Side-chain swaps in a nanobody against TRIM40

The target was the E3 ubiquitin ligase TRIM40 from the nasuta subgroup, possibly a single domain of it: MNADSDVCPICLCPKRRIVSIRCKHTFCKNCLKDYYAISDVKTCPMCRAPFEYYIRESFGSIRIVFLN

The starting nanobody, numbered sequentially like the target, was: QVQLVESGGGLVQAGDSLRLSCAASGRTSGILHMAWFRQAPGKEREFVAAIALFGSGTYYADSVRGRFTISKDNAKNTVNLRMNSLKSEDTAIYYCAAFDATGGPNILYPEGYDYWGQGTQVTVSS

Structure prediction before any mutation:
């Protein structure tokens, strides 16, 4: 597994309720939130880019949700 | 610092089962994944199986899928590999590895893991 879009890099399951962060890597929403809560450095597990919000897309709209 | 200690290796016959264990100690709170790799004589270390410590996800190399089962016991900070239907090509040193939250991005390659055990030998005679 690498940058395969079907599997969440955090939980290793098929992605559910997919969200992205500024580096465009994607994760399950709940996995990203749980990871953020325990991570000291608050960086992407895939590329280490810092982030403090995620992006959720639904029909014609984009929501930005801050994690701090 | 995280320390990993493998156990459970040994000499068995083809068709037998074995259970490997990996105990993690130290600053384990940041570990996202634990995995097993193996290295047969004259070959490079290859991925066997991985388990996410968040949630229930597992991932297996094609060569072991359906025969091996990775599991975790969060209360004991241990990860186990149950190996059924062993074949001679499963003979290798088996290594436990851990991927920390700030580590590399790819769980299939050794370079993606921050901590390693010393390995345990599994020998399968035909």
């Amino acid at each position: 597994m690498n940058a395969d879009s079907d599997v969440c890099p955090i939980c290793l399951c098929p992605k559910r309720r997919i969200v992205s962060i500024r580096c465009k890597h994607t994760f399950c929403k709940n996995c990203l939130k749980d990871y953020y809560a325990i991570s000291d450095v608050k960086t992407c597990p895939m590329c280490r880019a810092p982030f403090e919000y995620y992006i959720r897309e639904s029909f014609g709209s984009i929501r930005i949700v801050f994690l701090n | 610092q995280v320390q990993l200690v493998e156990s459970g290796g040994g000499l068995v016959q083809a068709g037998d089962s074995l259970r490997l264990s990996c105990a993690a100690s130290g600053r384990t709170s940041g570990i996202l994944h634990m995995a097993w790799f193996r290295q047969a004589p004259g070959k490079e270390r290859e991925f066997v199986a991985a388990i996410a410590l968040f949630g229930s996800g597992t991932y297996y190399a094609d060569s072991v899928r359906g025969r091996f089962t990775i599991s975790k016991d969060n209360a004991k900070n241990t990860v186990n590999l149950r190996m059924n239907s062993l074949k001679s090509e499963d003979t290798a040193i088996y290594y436990c590895a851990a991927f920390d939250a700030t580590g590399g991005p790819n769980i299939l390659y050794p370079e993606g893991y921050d901590y390693w055990g010393q390995g345990t030998q599994v020998t399968v005679s035909s």

Every structure and every shift in binding described here came from calculation, not experiment.

The first candidate carried F99R in the nanobody's CDR3. What F99 touched was unclear, because the starting design could not be placed reliably on the target. The swap was predicted to boost binding, and it became the baseline. The nanobody now settled into a definite position, yet R99 made no lasting contact with the target. It may have influenced the shape of the loop, but the contacts did not explain the gain.

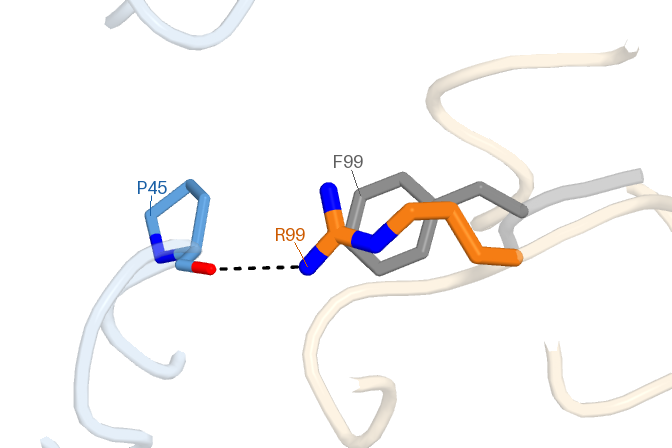
F99R near target P45, with the old side chain in gray, the new one in orange and target residues in blue. In every panel, a dashed line is a polar contact in that particular model; a bond that most other predictions lack is treated as absent in the text.

Next came G103Q, at a CDR3 glycine with no consistent target partner. It was predicted to be neutral, and the baseline stayed. Glutamine found no partner either, so there was apparently room for a side chain but little for it to do.

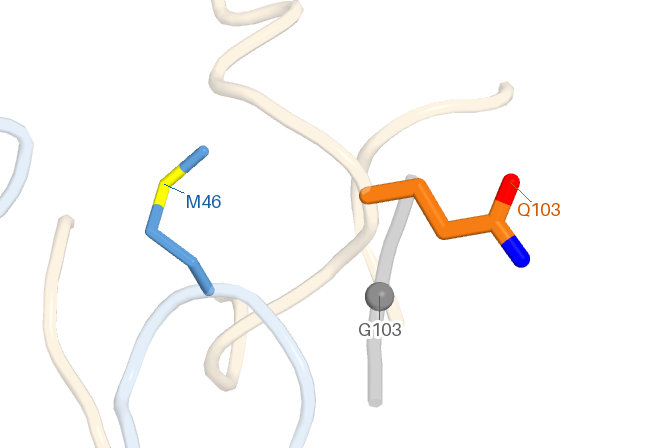
G103Q near target M46, with the old binder laid onto the new pose.

In CDR2, G57D replaced a glycine whose backbone was hydrogen-bonded to the backbone of target C11. This was expected to reduce affinity sharply and was dropped. The candidate had no dependable binding arrangement. Glycine lets two backbones approach closely, and aspartate probably crowded that approach.

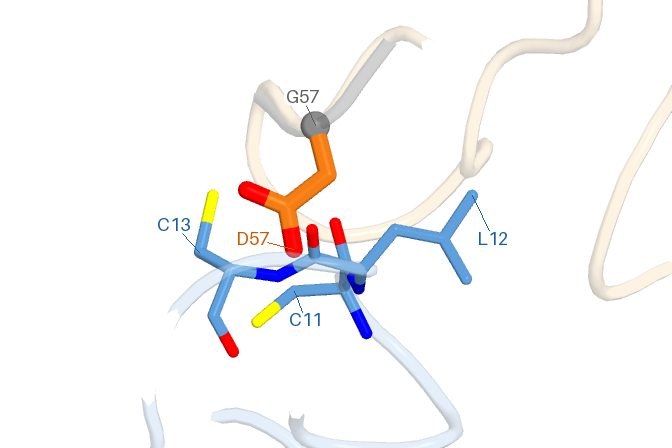
G57D beside target C11, L12 and C13, with the variant laid onto the earlier design's pose.

N106P changed a CDR3 asparagine that did not engage the target. The calculation favored it, and it joined the baseline. P106 also stayed out of contact, but the nanobody's Y59 now rested against target L12. Proline restricts the backbone, so it may have steadied the loop in a useful shape.

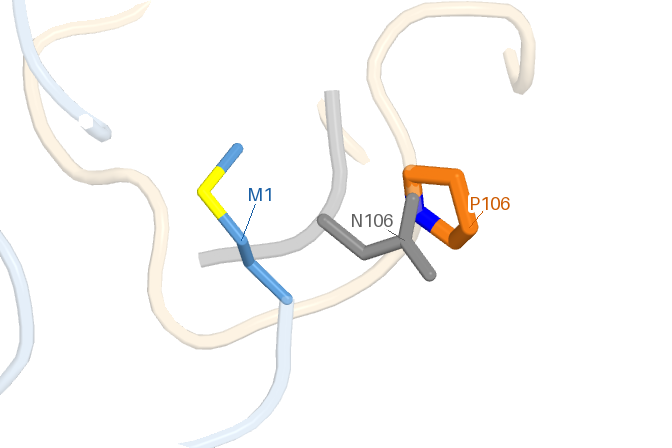
The N106P swap, shown with target M1.

Two residues along, L108I exchanged a leucine with no regular target contact for its isomer. This swap was predicted to be beneficial and was kept. I108 had no partner either, but the backbone of nanobody D100 gained a hydrogen bond to target R48, while Y59 left L12. Branching closer to the backbone may have adjusted how CDR3 lay.

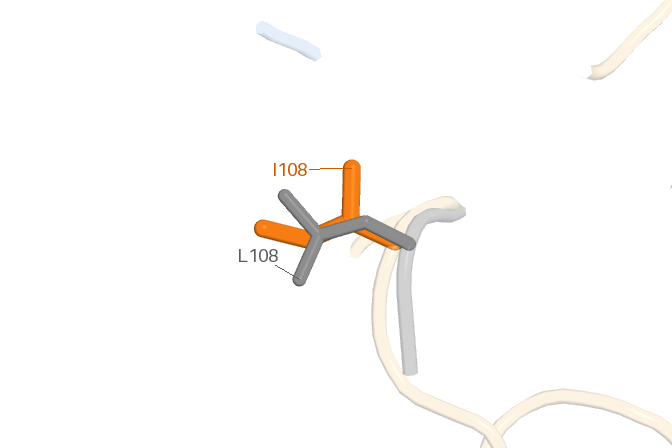
The L108I swap, with no target residue near enough to draw.

D100W then altered the residue making that backbone bond to R48. The candidate was inferior by the score and was set aside. Tryptophan kept the bond and leaned against target V41, but nanobody T102 lost a hydrogen bond to the backbone of target P45. Fitting the large ring may have cost the neighboring residues more than it earned.

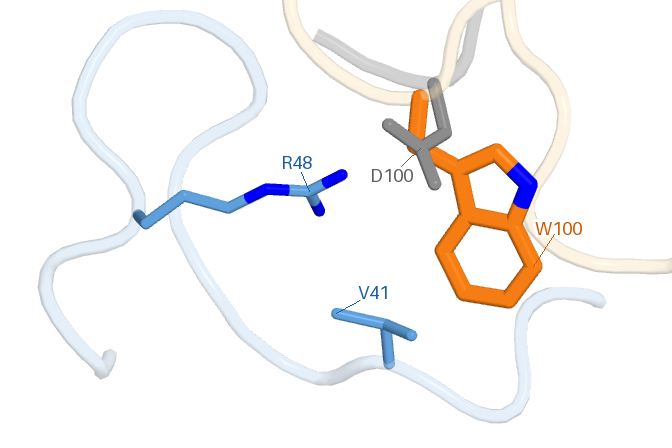
D100W with target V41 and R48.

A52S and G57R arrived together in CDR2. A52 had nestled against target C11 and L12, and G57 had made the backbone bond to C11. The pair was predicted to diminish binding greatly and was discarded. No trustworthy placement remained. Given the aspartate result, a side chain at 57 was a plausible cause, whatever its charge, but the serine's share could not be separated.

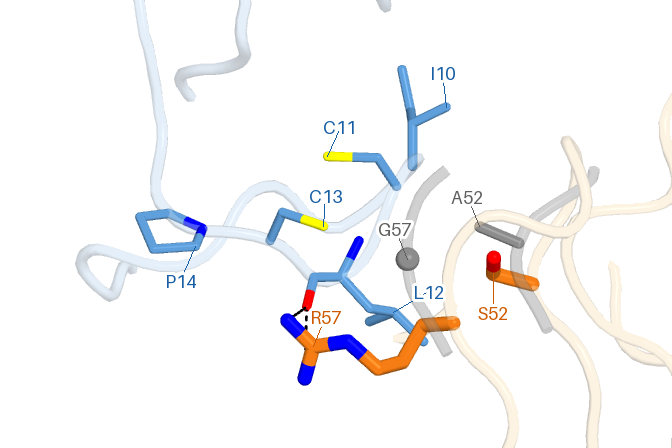
G57R and A52S with target I10, C11, L12, C13 and P14.

In CDR1, H33G removed a histidine that hydrogen-bonded to the backbone of target P9 and I10 and lay against L12. The calculation strongly disfavored this, so H33 stayed. The model could no longer position the nanobody with any certainty. Histidine had offered both polar atoms and a flat ring to this target loop, and glycine could replace neither.

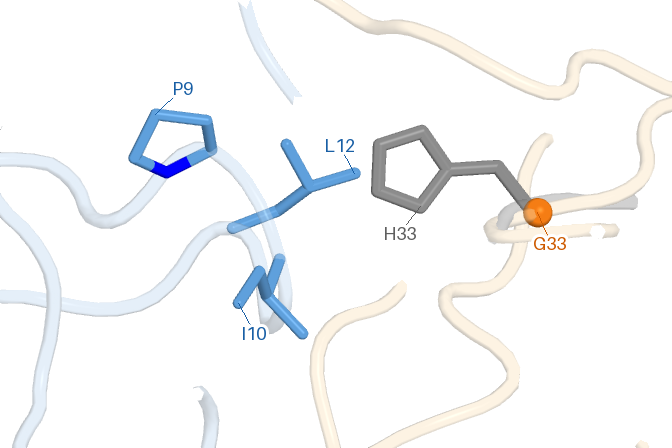
H33G with target P9, I10 and L12.

Another candidate combined I51L in CDR2 with R99Y in CDR3, where neither original residue had a stable target contact. It was far inferior by the score and was not kept. Its placement was uncertain, as the starting design's had been with another aromatic residue at 99. That hinted at an indirect role for arginine, although I51L could also have been responsible.

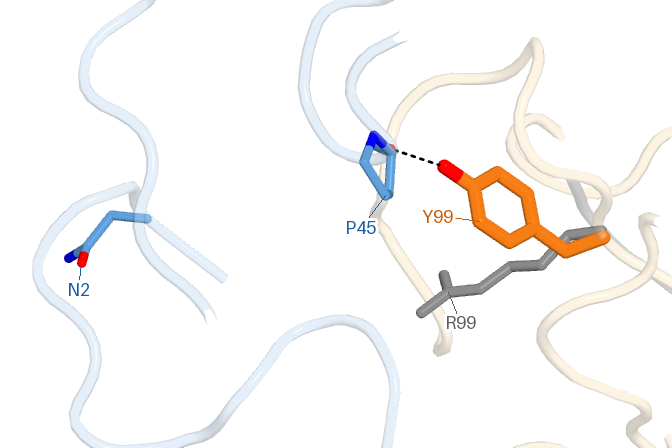
R99Y with target N2 and P45.

L32R changed a CDR1 leucine that sat against target I10, Y35 and P45. The swap was predicted to be severely deleterious, and leucine remained. No convincing complex emerged. Those target residues formed a largely nonpolar patch, where a long, charged side chain would probably have to shed water with little compensation.

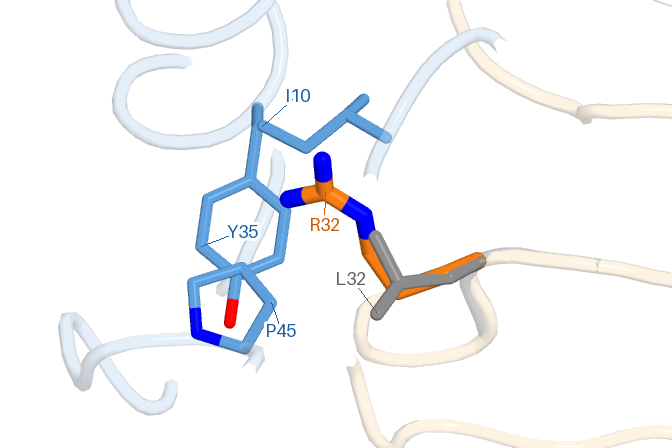
L32R against target I10, Y35 and P45, with the variant laid onto the earlier design's pose.

D100P returned to the aspartate whose backbone bonded to target R48. Affinity was expected to fall steeply, and the baseline held. P100 made no persistent contact, and T102 again lost a hydrogen bond to the P45 backbone. Proline's ring limits backbone geometry, and here it likely distorted a stretch that met the target directly.

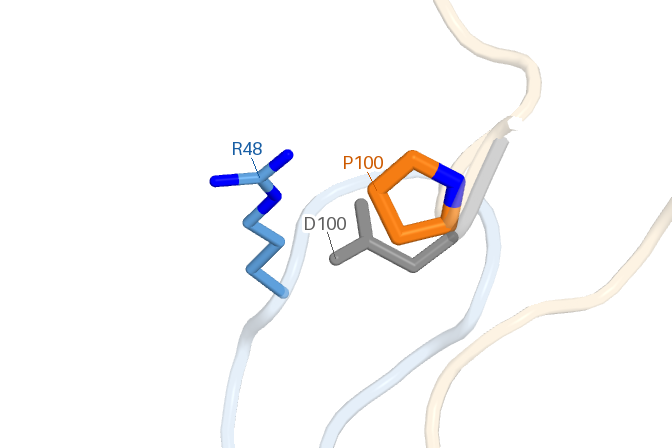
D100P near target R48.

S29A trimmed a CDR1 serine that touched target I38 and hydrogen-bonded to target D40. The score was essentially unmoved, so serine was retained. Alanine kept the I38 contact and gave up the hydrogen bond. That bond seemed to be worth little at this stage, perhaps because water could satisfy the aspartate equally well.

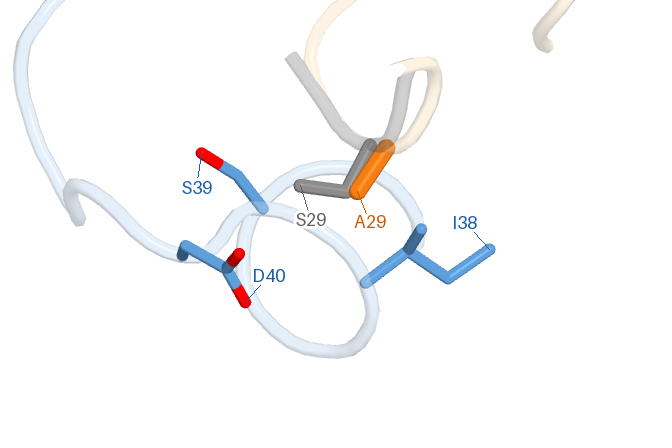
S29A with target I38, S39 and D40.

F54Y and T102I were tried together. F54, in CDR2, lay against target I10, D34, Y35 and I38. T102, in CDR3, touched P9 and bonded to the P45 backbone through both its own backbone and its side chain. The pair was predicted to diminish binding substantially and was dropped. Tyrosine kept the same neighbors, while isoleucine touched P9 and M46 and retained only the backbone bond to P45. Either the lost threonine hydroxyl or the added tyrosine hydroxyl could have been costly, and neither swap was tested alone.

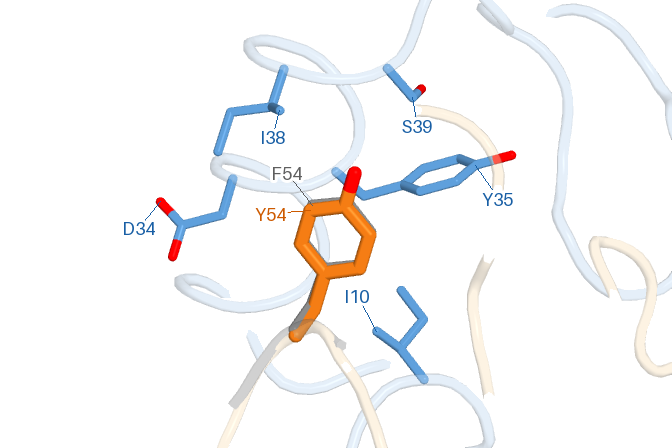
F54Y with target I10, D34, Y35, I38 and S39.

G30S in CDR1 was paired with P105L in CDR3. G30 had only grazed target Y35 and S39, and P105 had no settled partner. Together they were expected to enhance affinity, and both entered the baseline. S30 hydrogen-bonded to target S39 and D40, while L105 remained out of contact.

CDR3 also rearranged its contacts. Nanobody A101 came against target R48, D114 formed a salt bridge with R48, and G103 made a backbone bond to M46. In exchange, D100 lost its backbone bond to R48, and T102 lost its P9 contact and its side-chain bond to P45. The gain could have come from the serine's bonds, from freeing the loop of a proline, or from both.

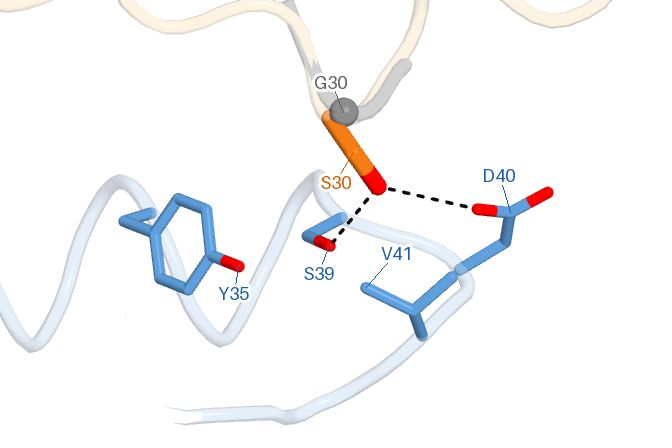
G30S with target Y35, S39, D40 and V41.

A101P changed the alanine now resting on R48. It was heavily disfavored by the calculation and went no further. P101 touched target P45 and made a backbone bond to R48, but nanobody D100 lost the salt bridge it had by then formed with R48, and S30 lost its bonds to S39 and D40. Stiffening this stretch apparently disturbed CDR1 as well as CDR3.

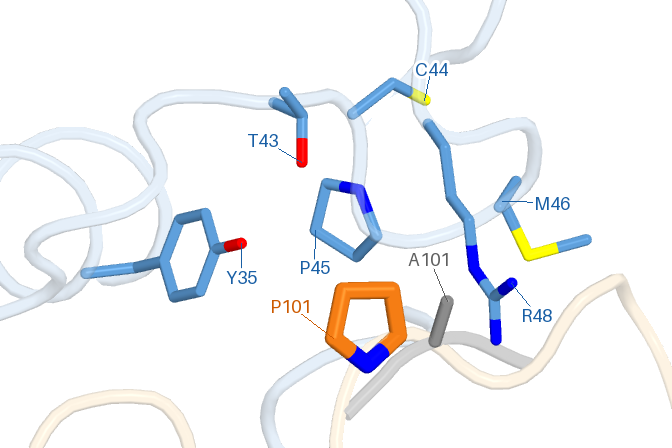
A101P with target Y35, T43, C44, P45, M46 and R48.

D100Y replaced the aspartate in that salt bridge with R48. The predicted effect was negligible, and the baseline was unchanged. Tyrosine only brushed target P45 and R48, and nanobody S29 lost its hydrogen bonds to D40. The charge at 100 thus looked dispensable, possibly because D114 also paired with R48. Tryptophan had been tried before the CDR3 contacts shifted, so the two aromatic swaps were not directly comparable.

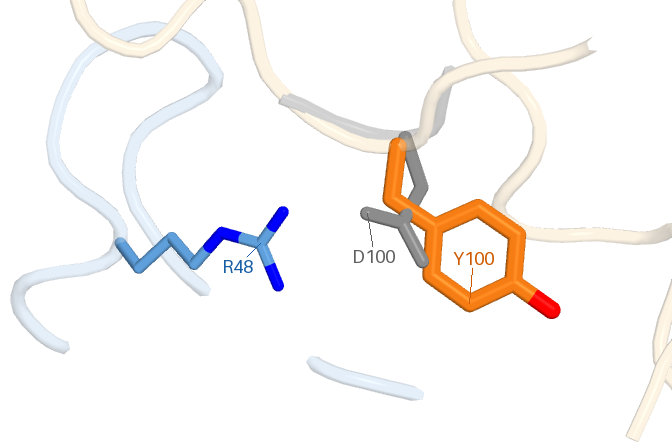
D100Y beside target R48.

A52G removed the CDR2 methyl group that sat against target C11 and L12. The swap was predicted to be deleterious, and alanine stayed. Glycine only skimmed I10, C11 and L12. Nanobody L53 gained a backbone bond to I10 and contacts with I10 and Y35, but S29 lost its hold on I38 and the D40 backbone, and S30 lost its bond to S39. The methyl probably filled a small space and helped seat both loops.

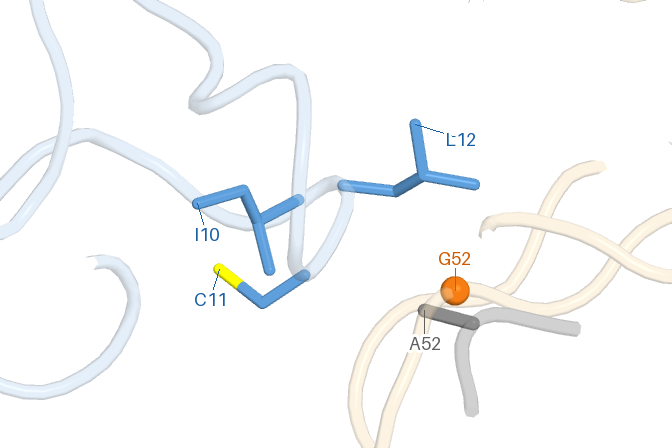
A52G with target I10, C11 and L12.

The best design overall carried G30S, F99R, P105L, N106P and L108I. It was far superior to the start by the score, and its interface was modelled with confidence. Its sequence was: QVQLVESGGGLVQAGDSLRLSCAASGRTSSILHMAWFRQAPGKEREFVAAIALFGSGTYYADSVRGRFTISKDNAKNTVNLRMNSLKSEDTAIYYCAARDATGGLPIIYPEGYDYWGQGTQVTVSS

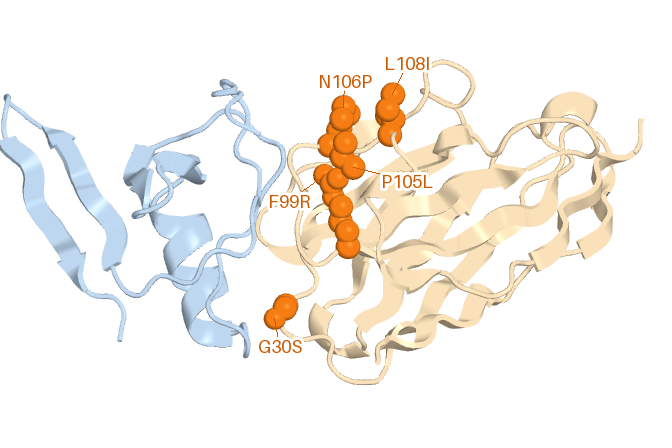
The whole final complex, with the target in pale blue, the binder in pale orange and side chains that differ from the start as orange spheres.

What the predictions favored, above all, was a close fit around the target's P9 to L12 loop and the nearby helix bearing Y35 and I38. On the nanobody, that meant a nonpolar leucine at 32, a histidine at 33 to bond with the target backbone, a small alanine at 52 and a glycine at 57. F54 covered I10 and the helix, and I107 lay against L12, though neither was tested alone.

Around that core, the favored design met target S39 and D40 with serines at 29 and 30 and a salt bridge from R27. It ran the backbone of T102 and G103 along target P45 and M46, and surrounded target R48 with A101 and the acidic D100 and D114. Of these, the S29 hydroxyl and the D100 charge appeared replaceable. The calculation also preferred R99, P106 and I108, which probably shaped CDR3 without steadily touching the target.

The predictions argued against charge at 32 or 57, glycine at 33 or 52, tryptophan at 100, and proline at 100 or 101, where CDR3 met the target. They also gave reason to distrust a new contact whenever it came at the expense of those already holding the loops in place.